Editing an antibody Fv against a Bacillota ThiamineS protein

The target is a ThiamineS protein from Bacillota, or possibly one domain of it. The site spans strands carrying exposed hydrophobic side chains, an arginine-bearing helix near the N terminus, neighbouring loops and the C-terminal tail.

Target sequence: MTIYLPTPLRRHAGGAREVEVSGSTIREVFTGLKENYPDLASQLWDDEADDLKKYLSVFLNDENVRNLQGPDTPVGEKDEISVIPAIAGGSR

Starting Fv: VH: QVQLVQSGAEVKKPGSSVKVSCEASGVTFKLYIYSWVRQAPGQGLEWMGGIFLAADSINYAQKFQGRVTITADGLTSTVYMELSRLRSEDTAVYFCARIFLLRRDLDLGFEIWGQGTMVTVSA VL: DIQMTQSPSSLSASVGDRVTITCRASQSIDWGLNWYQQKPGKAPSLLIFSADKLQSGVPSRFSGSGSGTDFTLTISSLQPEDFATYYCQQVDSLPWTFGQGTKVEIK

In silico complex, binder last:
């Protein structure tokens, strides 16, 4: 499956617009980035929180994973994952 | 086919507030980032802040922090910007603008702009 | 905040001229740069995104180049409808900031 990257993050993947990944959950996919894209992984995943970086929005197809099961959200081979830089930090 | 239609021009006194509306046509209102950008007469463009409803995310430029409030109504597909404690230097055209987020194209361009709302602050 | 500096502030050119406008960022923004055209009394219109990608419907005489801190908008053969003010914008880091603009006038 594919993670699509916004322009500000592409430097952490050698300028690529997308990266190919595997895994059965959002957690496995994003922690699995450490194998081939360690710099990108450090930008997207918070090891201390065991969760996505709080300033990022991650969409599984058209759904925000925070409205699903968060890091435990199941993913399949046909799914498309989009990383969107949050318009940072605000409460609702 | 998508349009952003803003509310009409306003004349305000110093110290008051203004609330400008921006109505989006179309069905996927929550899946876009909406921003407010202002332009004083004869001056350049200044980003004020933005909202992304699908992510429950709002951000304000530090210059406007504490004076600007951006809200949205998903039922009417309308974004609002309220600027308080107005001063004469807040006289500007206020634009709303939208980033379309395609799952495969995350390039962050403001592709759709409202027509602009002139706000004049004078005693 | 990332400051965006455009050069020149204004220029005069004839129809058919090649026009080059530069934009410099105060720190690296990689490819996170957009270009807009604005005509008097109108909203800005997106021309170029991600430094060198042409927006749909924009004539091919417009092109963008550069990365990092130094960027260029080129109009290969200026047309009468290209009389406008041009702005660069960085979208690498919040707050998203614009250059001060370049006014293109036709002689």

The structures and binding changes here are all computed, and none is confirmed by measurement. Numbering is sequential along each chain. Residues marked heavy or light belong to the antibody, and the rest to the target.

At the start, heavy CDR3 lies across Tyr4 to Pro8 and forms salt bridges with Arg10, Arg17, Asp62 and Glu80. Heavy CDR2 covers Phe59, Ile84 and the tail, while light CDR1 meets Arg11 and Gly15.

The first candidate has asparagine in place of heavy Asp105, leucine in place of light Ser93 and threonine in place of light Leu94. The original aspartate pairs with Arg17, the serine has no stable contact, and light Leu94 rests on Ile87. In this variant, predicted recognition of the target is better, and it becomes the current lead. The asparagine only grazes Arg17, the threonine only grazes Ile87, and the new leucine finds no lasting partner, so the contacts do not explain the gain.

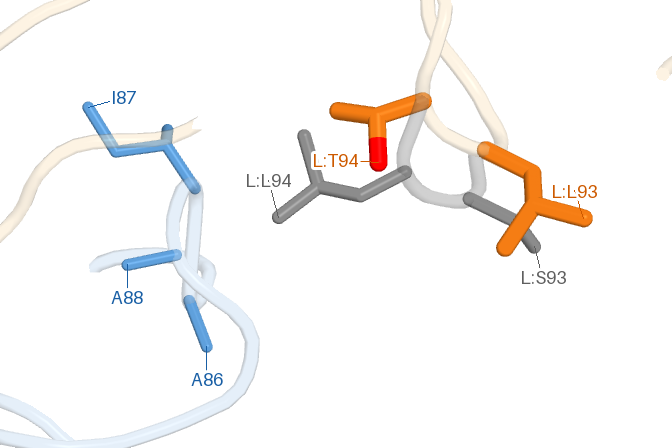
Threonine in place of light Leu94 and leucine in place of light Ser93, with old side chains gray, new ones orange, and target Ala86, Ile87 and Ala88 blue. These views use one predicted model apiece and draw its polar contacts as dashes; the text counts only contacts that most of the models share.

Next come phenylalanine in place of heavy Leu31, alanine in place of heavy Ser57 and glycine in place of light Asp30. The leucine touches Phe59 and Asp62, the serine hydrogen-bonds to the Ala88 backbone, and the aspartate pairs with Arg11. Versus the current lead, this candidate is predicted to bind about equally well, and it is not kept. Phenylalanine retains the leucine's partners, alanine rests against Ala88, and glycine gives up the salt bridge. New contacts, including light Trp31 against Arg11, may offset the losses.

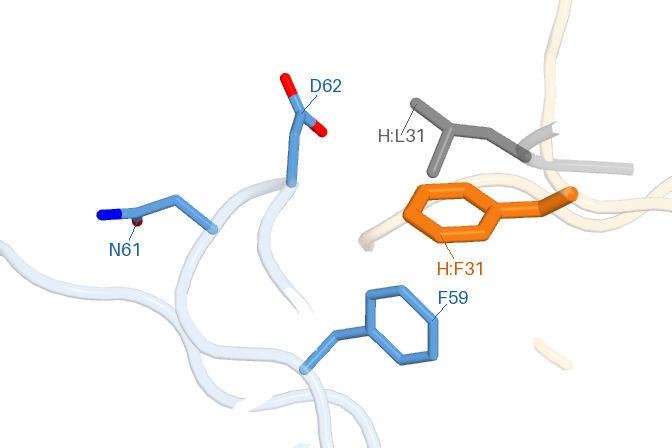
Phenylalanine in place of heavy Leu31, with target Phe59, Asn61 and Asp62.

Phenylalanine in place of heavy Leu31 is then paired with lysine in place of light Trp31, which lies against Gly15. Set against the current lead, the variant's computed binding is inferior, so it is dropped. The phenylalanine now contacts only Asp62, and the lysine just brushes Thr7. Losing the tryptophan's broad ring may matter, but either edit could be responsible.

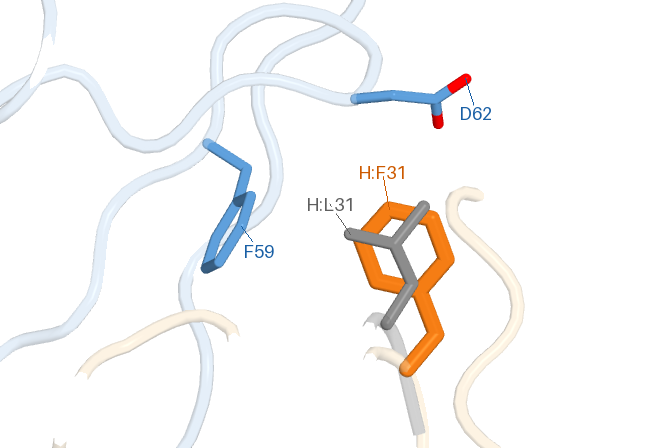
Phenylalanine in place of heavy Leu31, beside target Phe59 and Asp62.

Another candidate puts arginine in place of heavy Leu31 and histidine in place of heavy Ile58, which skims Ile87 and Ala88. Here the edits keep predicted binding roughly steady, and the lead stands. Arginine holds the leucine's contact with Phe59 but forms no salt bridge with Asp62, and histidine stays peripheral. A nearby opposite charge does not guarantee a pairing.

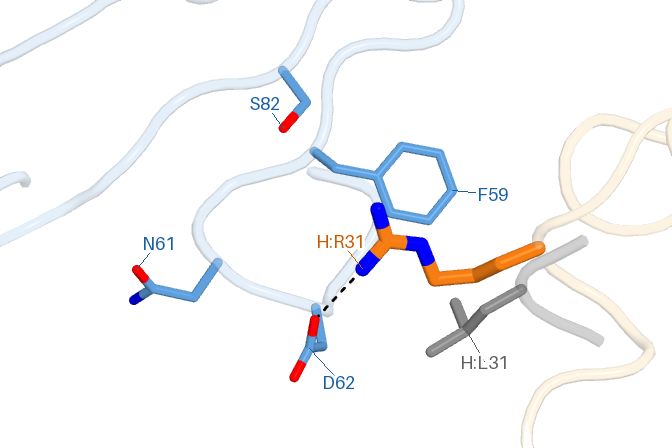
Arginine in place of heavy Leu31, with target Phe59, Asn61, Asp62 and Ser82.

Now take asparagine in place of heavy Leu102, aspartate in place of heavy Asn105 and leucine in place of light Ile29. Heavy Leu102 sits against Phe59, while the other two lightly touch Arg17 and Arg11, respectively. In this variant, modelled recognition is far poorer, and the edits are discarded. The Arg17 salt bridge returns, but heavy Asn102 leaves Phe59, heavy Leu106 loses its backbone bond to Thr7, and heavy Leu108 leaves Pro8. The loop probably sits less well, at a cost the charge pair cannot repay.

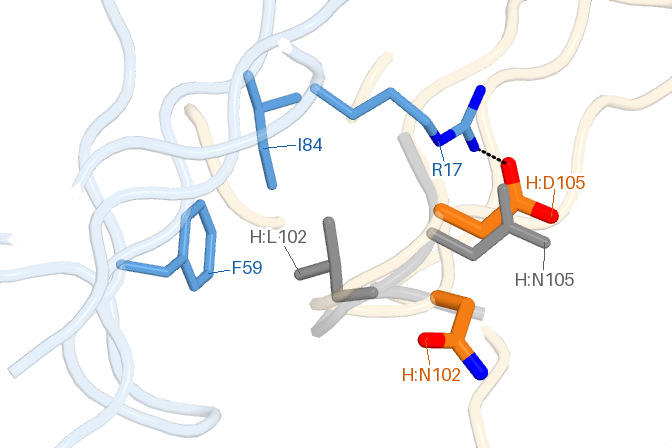
Aspartate in place of heavy Asn105 and asparagine in place of heavy Leu102, with target Arg17, Phe59 and Ile84.

The next candidate has tyrosine in place of heavy Gly50, tryptophan in place of heavy Leu106 and histidine in place of heavy Asp107. The glycine hardly reaches Ile87, the leucine nestles among Tyr4, Leu5, Pro6 and Ser82, and the aspartate bridges Arg10 and Arg17. Versus the current lead, it is predicted to bind far worse and is rejected. Tyrosine gains contacts on the tail, but tryptophan shifts toward Pro8 without the backbone bond to Thr7, and histidine abandons the arginines. Excess bulk and lost charge are both plausible causes.

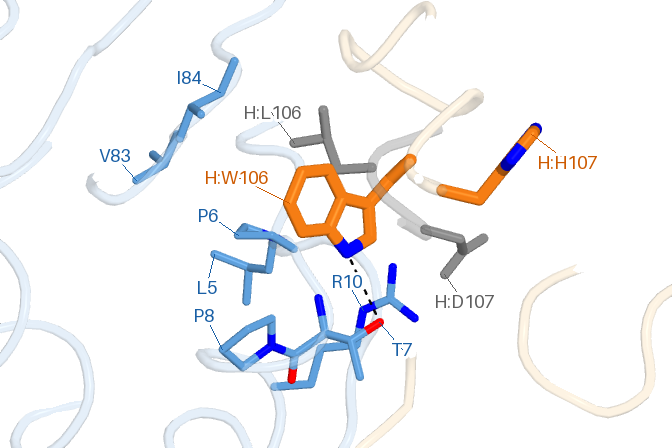
Tryptophan in place of heavy Leu106 and histidine in place of heavy Asp107, with target Leu5 to Pro8 and Arg10.

Phenylalanine in place of heavy Leu31, the neighbour of Phe59 and Asp62, is also tried alone. Set against the current lead, its predicted binding is inferior, so leucine stays. The ring keeps Phe59 and loses Asp62. The arginine candidate loses that contact too without an evident penalty, so the rigid ring's fit may be the issue.

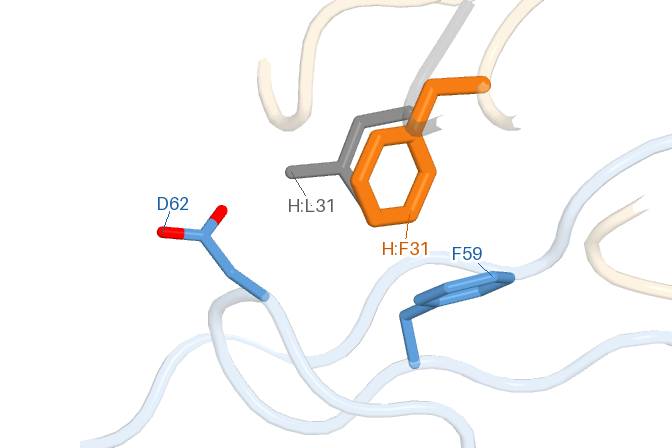
Phenylalanine in place of heavy Leu31, near target Phe59 and Asp62.

Then comes alanine in place of heavy Gly109, which has no stable target contact, with glycine in place of light Asp30, the partner of Arg11. Here the pair raises predicted binding and is carried forward. The salt bridge goes and alanine makes no lasting contact, but heavy Leu108 now lies against Thr7 and hydrogen-bonds to it through its own backbone. Alanine may steady the loop, though that bond also appears in the earlier candidate with light Gly30, so neither edit can claim the credit.

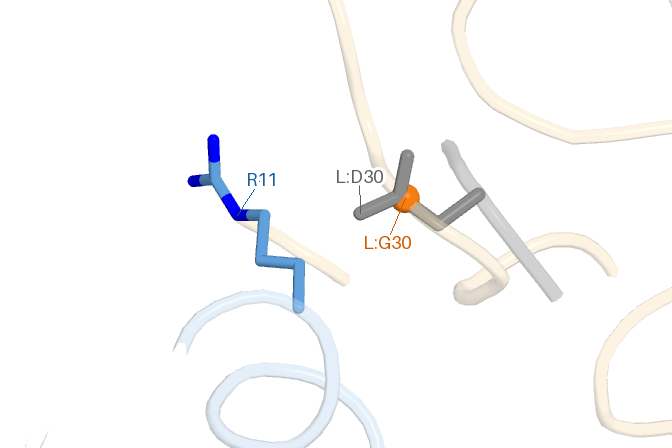
Glycine in place of light Asp30, with target Arg11.

On this lead go tyrosine in place of heavy Arg104, phenylalanine in place of heavy Leu108 and glutamate in place of light Asp92. The arginine lies on Tyr4 and pairs with Glu80, the leucine covers Thr7 and Pro8, and the aspartate pairs with Arg11. In this variant, computed recognition is far poorer, and the lead is unchanged. Glutamate keeps its salt bridge, but tyrosine offers Glu80 a hydrogen bond without the charge, phenylalanine leaves Thr7, and heavy Arg103 loses its backbone bond to Ser82. The heavy-chain edits look the likelier cause.

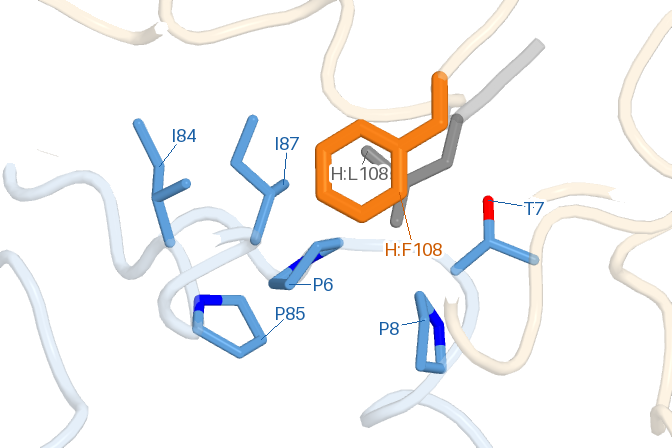
Phenylalanine in place of heavy Leu108, with target Pro6, Thr7, Pro8 and Ile84.

Another candidate has leucine in place of heavy Ser57, arginine in place of heavy Asn105 and lysine in place of light Ser50. The old residues respectively hydrogen-bond to the Ile87 backbone, hydrogen-bond to Arg17, and skim Thr7 and Arg10. Versus the current lead, it is predicted to bind far worse and is set aside. No reliable bound structure emerges, so its contacts are unknown. Repulsion between the added positive charges and the target's arginines is a reasonable guess.

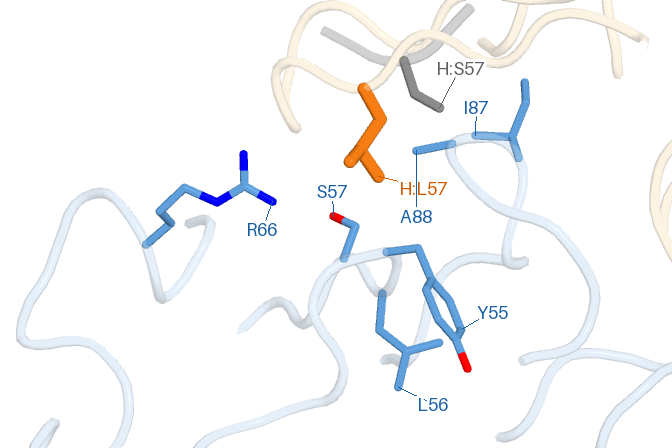
Leucine in place of heavy Ser57, with target Tyr55, Ser57, Arg66, Ile87 and Ala88.

Next is glutamine in place of heavy Tyr32, which makes no consistent contact with the target. Set against the current lead, its predicted binding is superior, and it takes over as lead. Glutamine makes no consistent contact either, so any benefit is presumably indirect, perhaps through the shape of heavy CDR1.

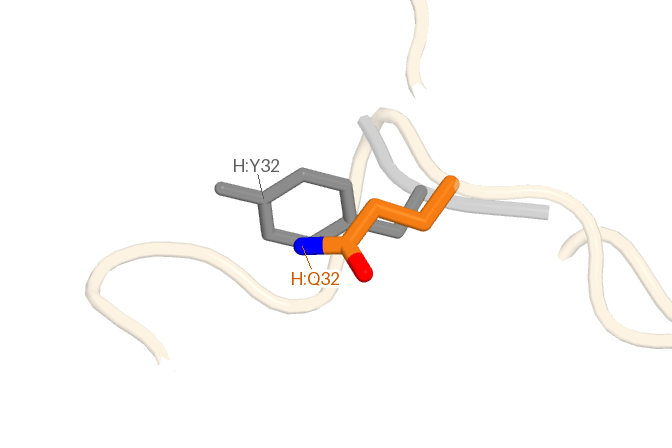
Glutamine in place of heavy Tyr32, with no target residue close enough to be drawn.

The following candidate restores aspartate in place of light Gly30, serine in place of light Leu93 and leucine in place of light Thr94. In the lead, light Leu93 now rests on Gly90, while the glycine and threonine only graze Arg11 and Ile87. Here the edits sharply lower predicted binding and are not kept. The Arg11 salt bridge and the leucine contact with Ile87 return. However, the Gly90 contact disappears, light Trp31 leaves Arg11, heavy Ile33 leaves Ile87, and heavy Leu108 no longer packs against Thr7. The restored contacts may displace more useful ones.

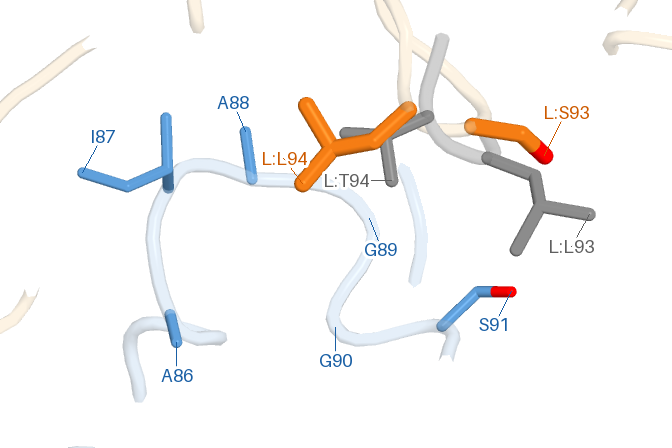
Leucine in place of light Thr94 and serine in place of light Leu93, with target Ala86 to Ser91.

Consider tyrosine in place of heavy Arg104 with glutamate in place of heavy Leu106. The arginine holds Tyr4 and Glu80, and the leucine fills the patch formed by Tyr4, Leu5, Pro6, Ser82 and Ile84. In this variant, predicted recognition is far poorer, so the lead stays. Tyrosine loses the arginine's partners, and heavy Arg103 lets go of Asn61, Asp62 and Ser82. Glutamate keeps most of the leucine's contacts and hydrogen-bonds to Ser82, but placing a charge on this largely nonpolar patch is probably costly.

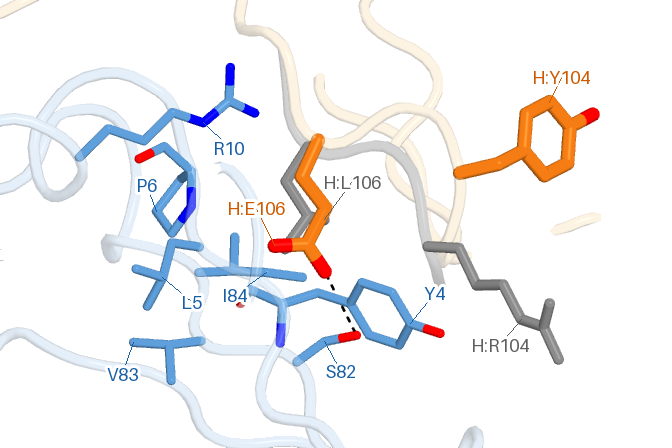
Glutamate in place of heavy Leu106 and tyrosine in place of heavy Arg104, with target Tyr4, Leu5, Pro6, Ser82 and Ile84.

A single edit puts valine in place of light Gly32, which scarcely reaches Thr7. Versus the current lead, this candidate is predicted to bind worse and is dropped. Valine presses against Thr7 and Pro8, and its neighbours gain contacts with Arg10 and Arg11, but heavy Leu108 loses its packing against Thr7. The two chains may be competing for the same surface.

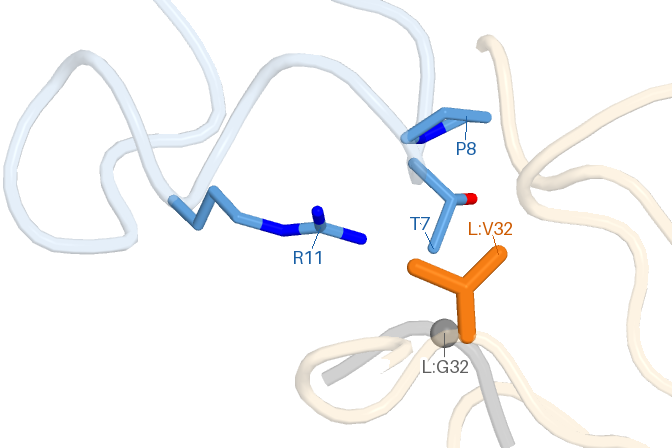
Valine in place of light Gly32, with target Thr7, Pro8 and Arg11.

Next come leucine in place of heavy Ile58, isoleucine in place of heavy Leu106 and lysine in place of light Ser28. Heavy Leu106 occupies the patch around Pro6, whereas heavy Ile58 only skims the tail and the serine skims Arg11. Set against the current lead, modelled binding is far inferior, and none is kept. Isoleucine retains the patch and adds a backbone bond to Arg10, and the other two remain marginal. Heavy Leu108 again loses packing against Thr7, but the contacts do not explain so large a drop.

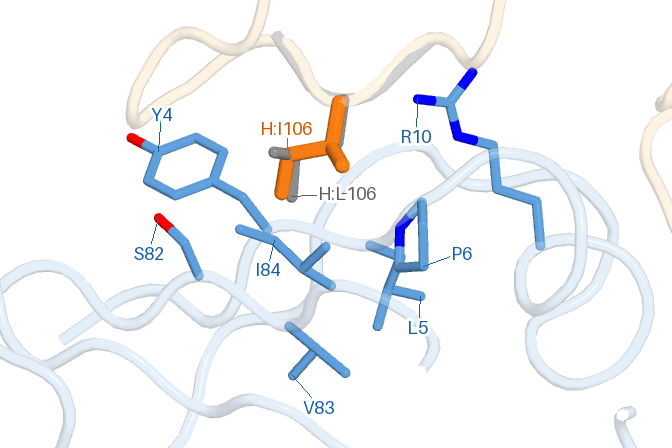
Isoleucine in place of heavy Leu106, with target Tyr4, Leu5, Pro6, Arg10, Ser82 and Ile84.

Another combination is phenylalanine in place of heavy Leu31, alanine in place of heavy Ser57 and valine in place of light Gly32. The leucine touches Phe59, the serine touches Ala86 and bonds to the tail's backbone, and the glycine grazes Thr7. Here predicted binding stays about steady, and the lead is retained. Phenylalanine adds Ile84 and valine covers Thr7 and Pro8, while alanine forfeits the hydrogen bonds. The phenylalanine and valine edits each fare worse alone, so their effects seem to depend on context.

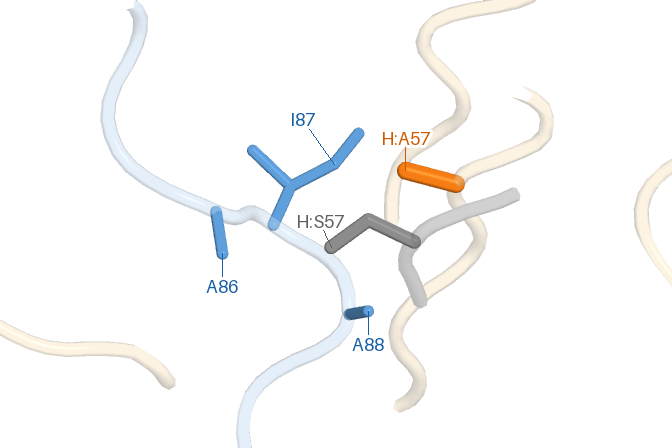
Alanine in place of heavy Ser57, with target Ala86, Ile87 and Ala88.

Now take asparagine in place of heavy Leu108, which covers Thr7 and Pro8 and bonds to Thr7 through its backbone. In this variant, predicted recognition is far poorer, and leucine stays. Asparagine only brushes those residues, and the bond is gone. A small polar side chain probably cannot supply the packing that seats the loop here.

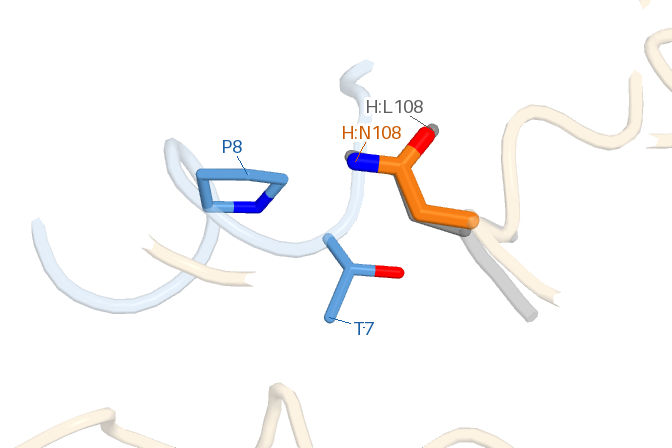
Asparagine in place of heavy Leu108, with target Thr7 and Pro8.

The best design overall is the lead that acquired glutamine in place of heavy Tyr32. It also carries heavy Asn105, heavy Ala109, light Gly30, light Leu93 and light Thr94. It is predicted to bind far better than the start, and its interface is modelled with confidence.

Final Fv: VH: QVQLVQSGAEVKKPGSSVKVSCEASGVTFKLQIYSWVRQAPGQGLEWMGGIFLAADSINYAQKFQGRVTITADGLTSTVYMELSRLRSEDTAVYFCARIFLLRRNLDLAFEIWGQGTMVTVSA VL: DIQMTQSPSSLSASVGDRVTITCRASQSIGWGLNWYQQKPGKAPSLLIFSADKLQSGVPSRFSGSGSGTDFTLTISSLQPEDFATYYCQQVDLTPWTFGQGTKVEIK

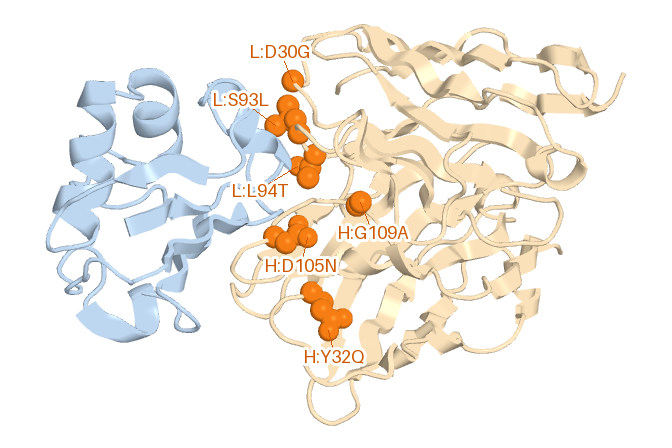
The whole final complex, with the target pale blue, the binder pale orange and side chains that differ from the start as orange spheres.

The predictions favor an interface built around heavy CDR3. They prefer heavy Leu108 on Thr7 and Pro8, and heavy Leu106 on the patch formed by Tyr4, Leu5, Pro6, Ser82 and Ile84, both with backbone bonds to Thr7. Complementary charges flank this core, with heavy Arg103 and heavy Arg104 on the acidic side near Asp62 and Glu80, and heavy Asp107 facing Arg10 and Arg17. Of these positions, only heavy Leu108 is tested alone.

Around the core, the favored design covers Phe59 with heavy Leu31, Ile84 with heavy Phe52 and heavy Leu101, and Ile87 with heavy Ile33 and light Trp96. The small polar side chains of heavy Ser57 and heavy Asn59 hold the tail's backbone, while light Trp31 and light Asp92 meet Arg11.

The predictions argue against a small polar replacement for heavy Leu108. Less directly, they discourage changing the shape or charge of heavy Leu106, removing the flanking charges, crowding Thr7 from the light chain, or adding positive charge near the target's arginines. They also give no reason to chase every salt bridge: the best design does without those of heavy Asp105 and light Asp30, and a well-seated heavy CDR3 appears to matter more.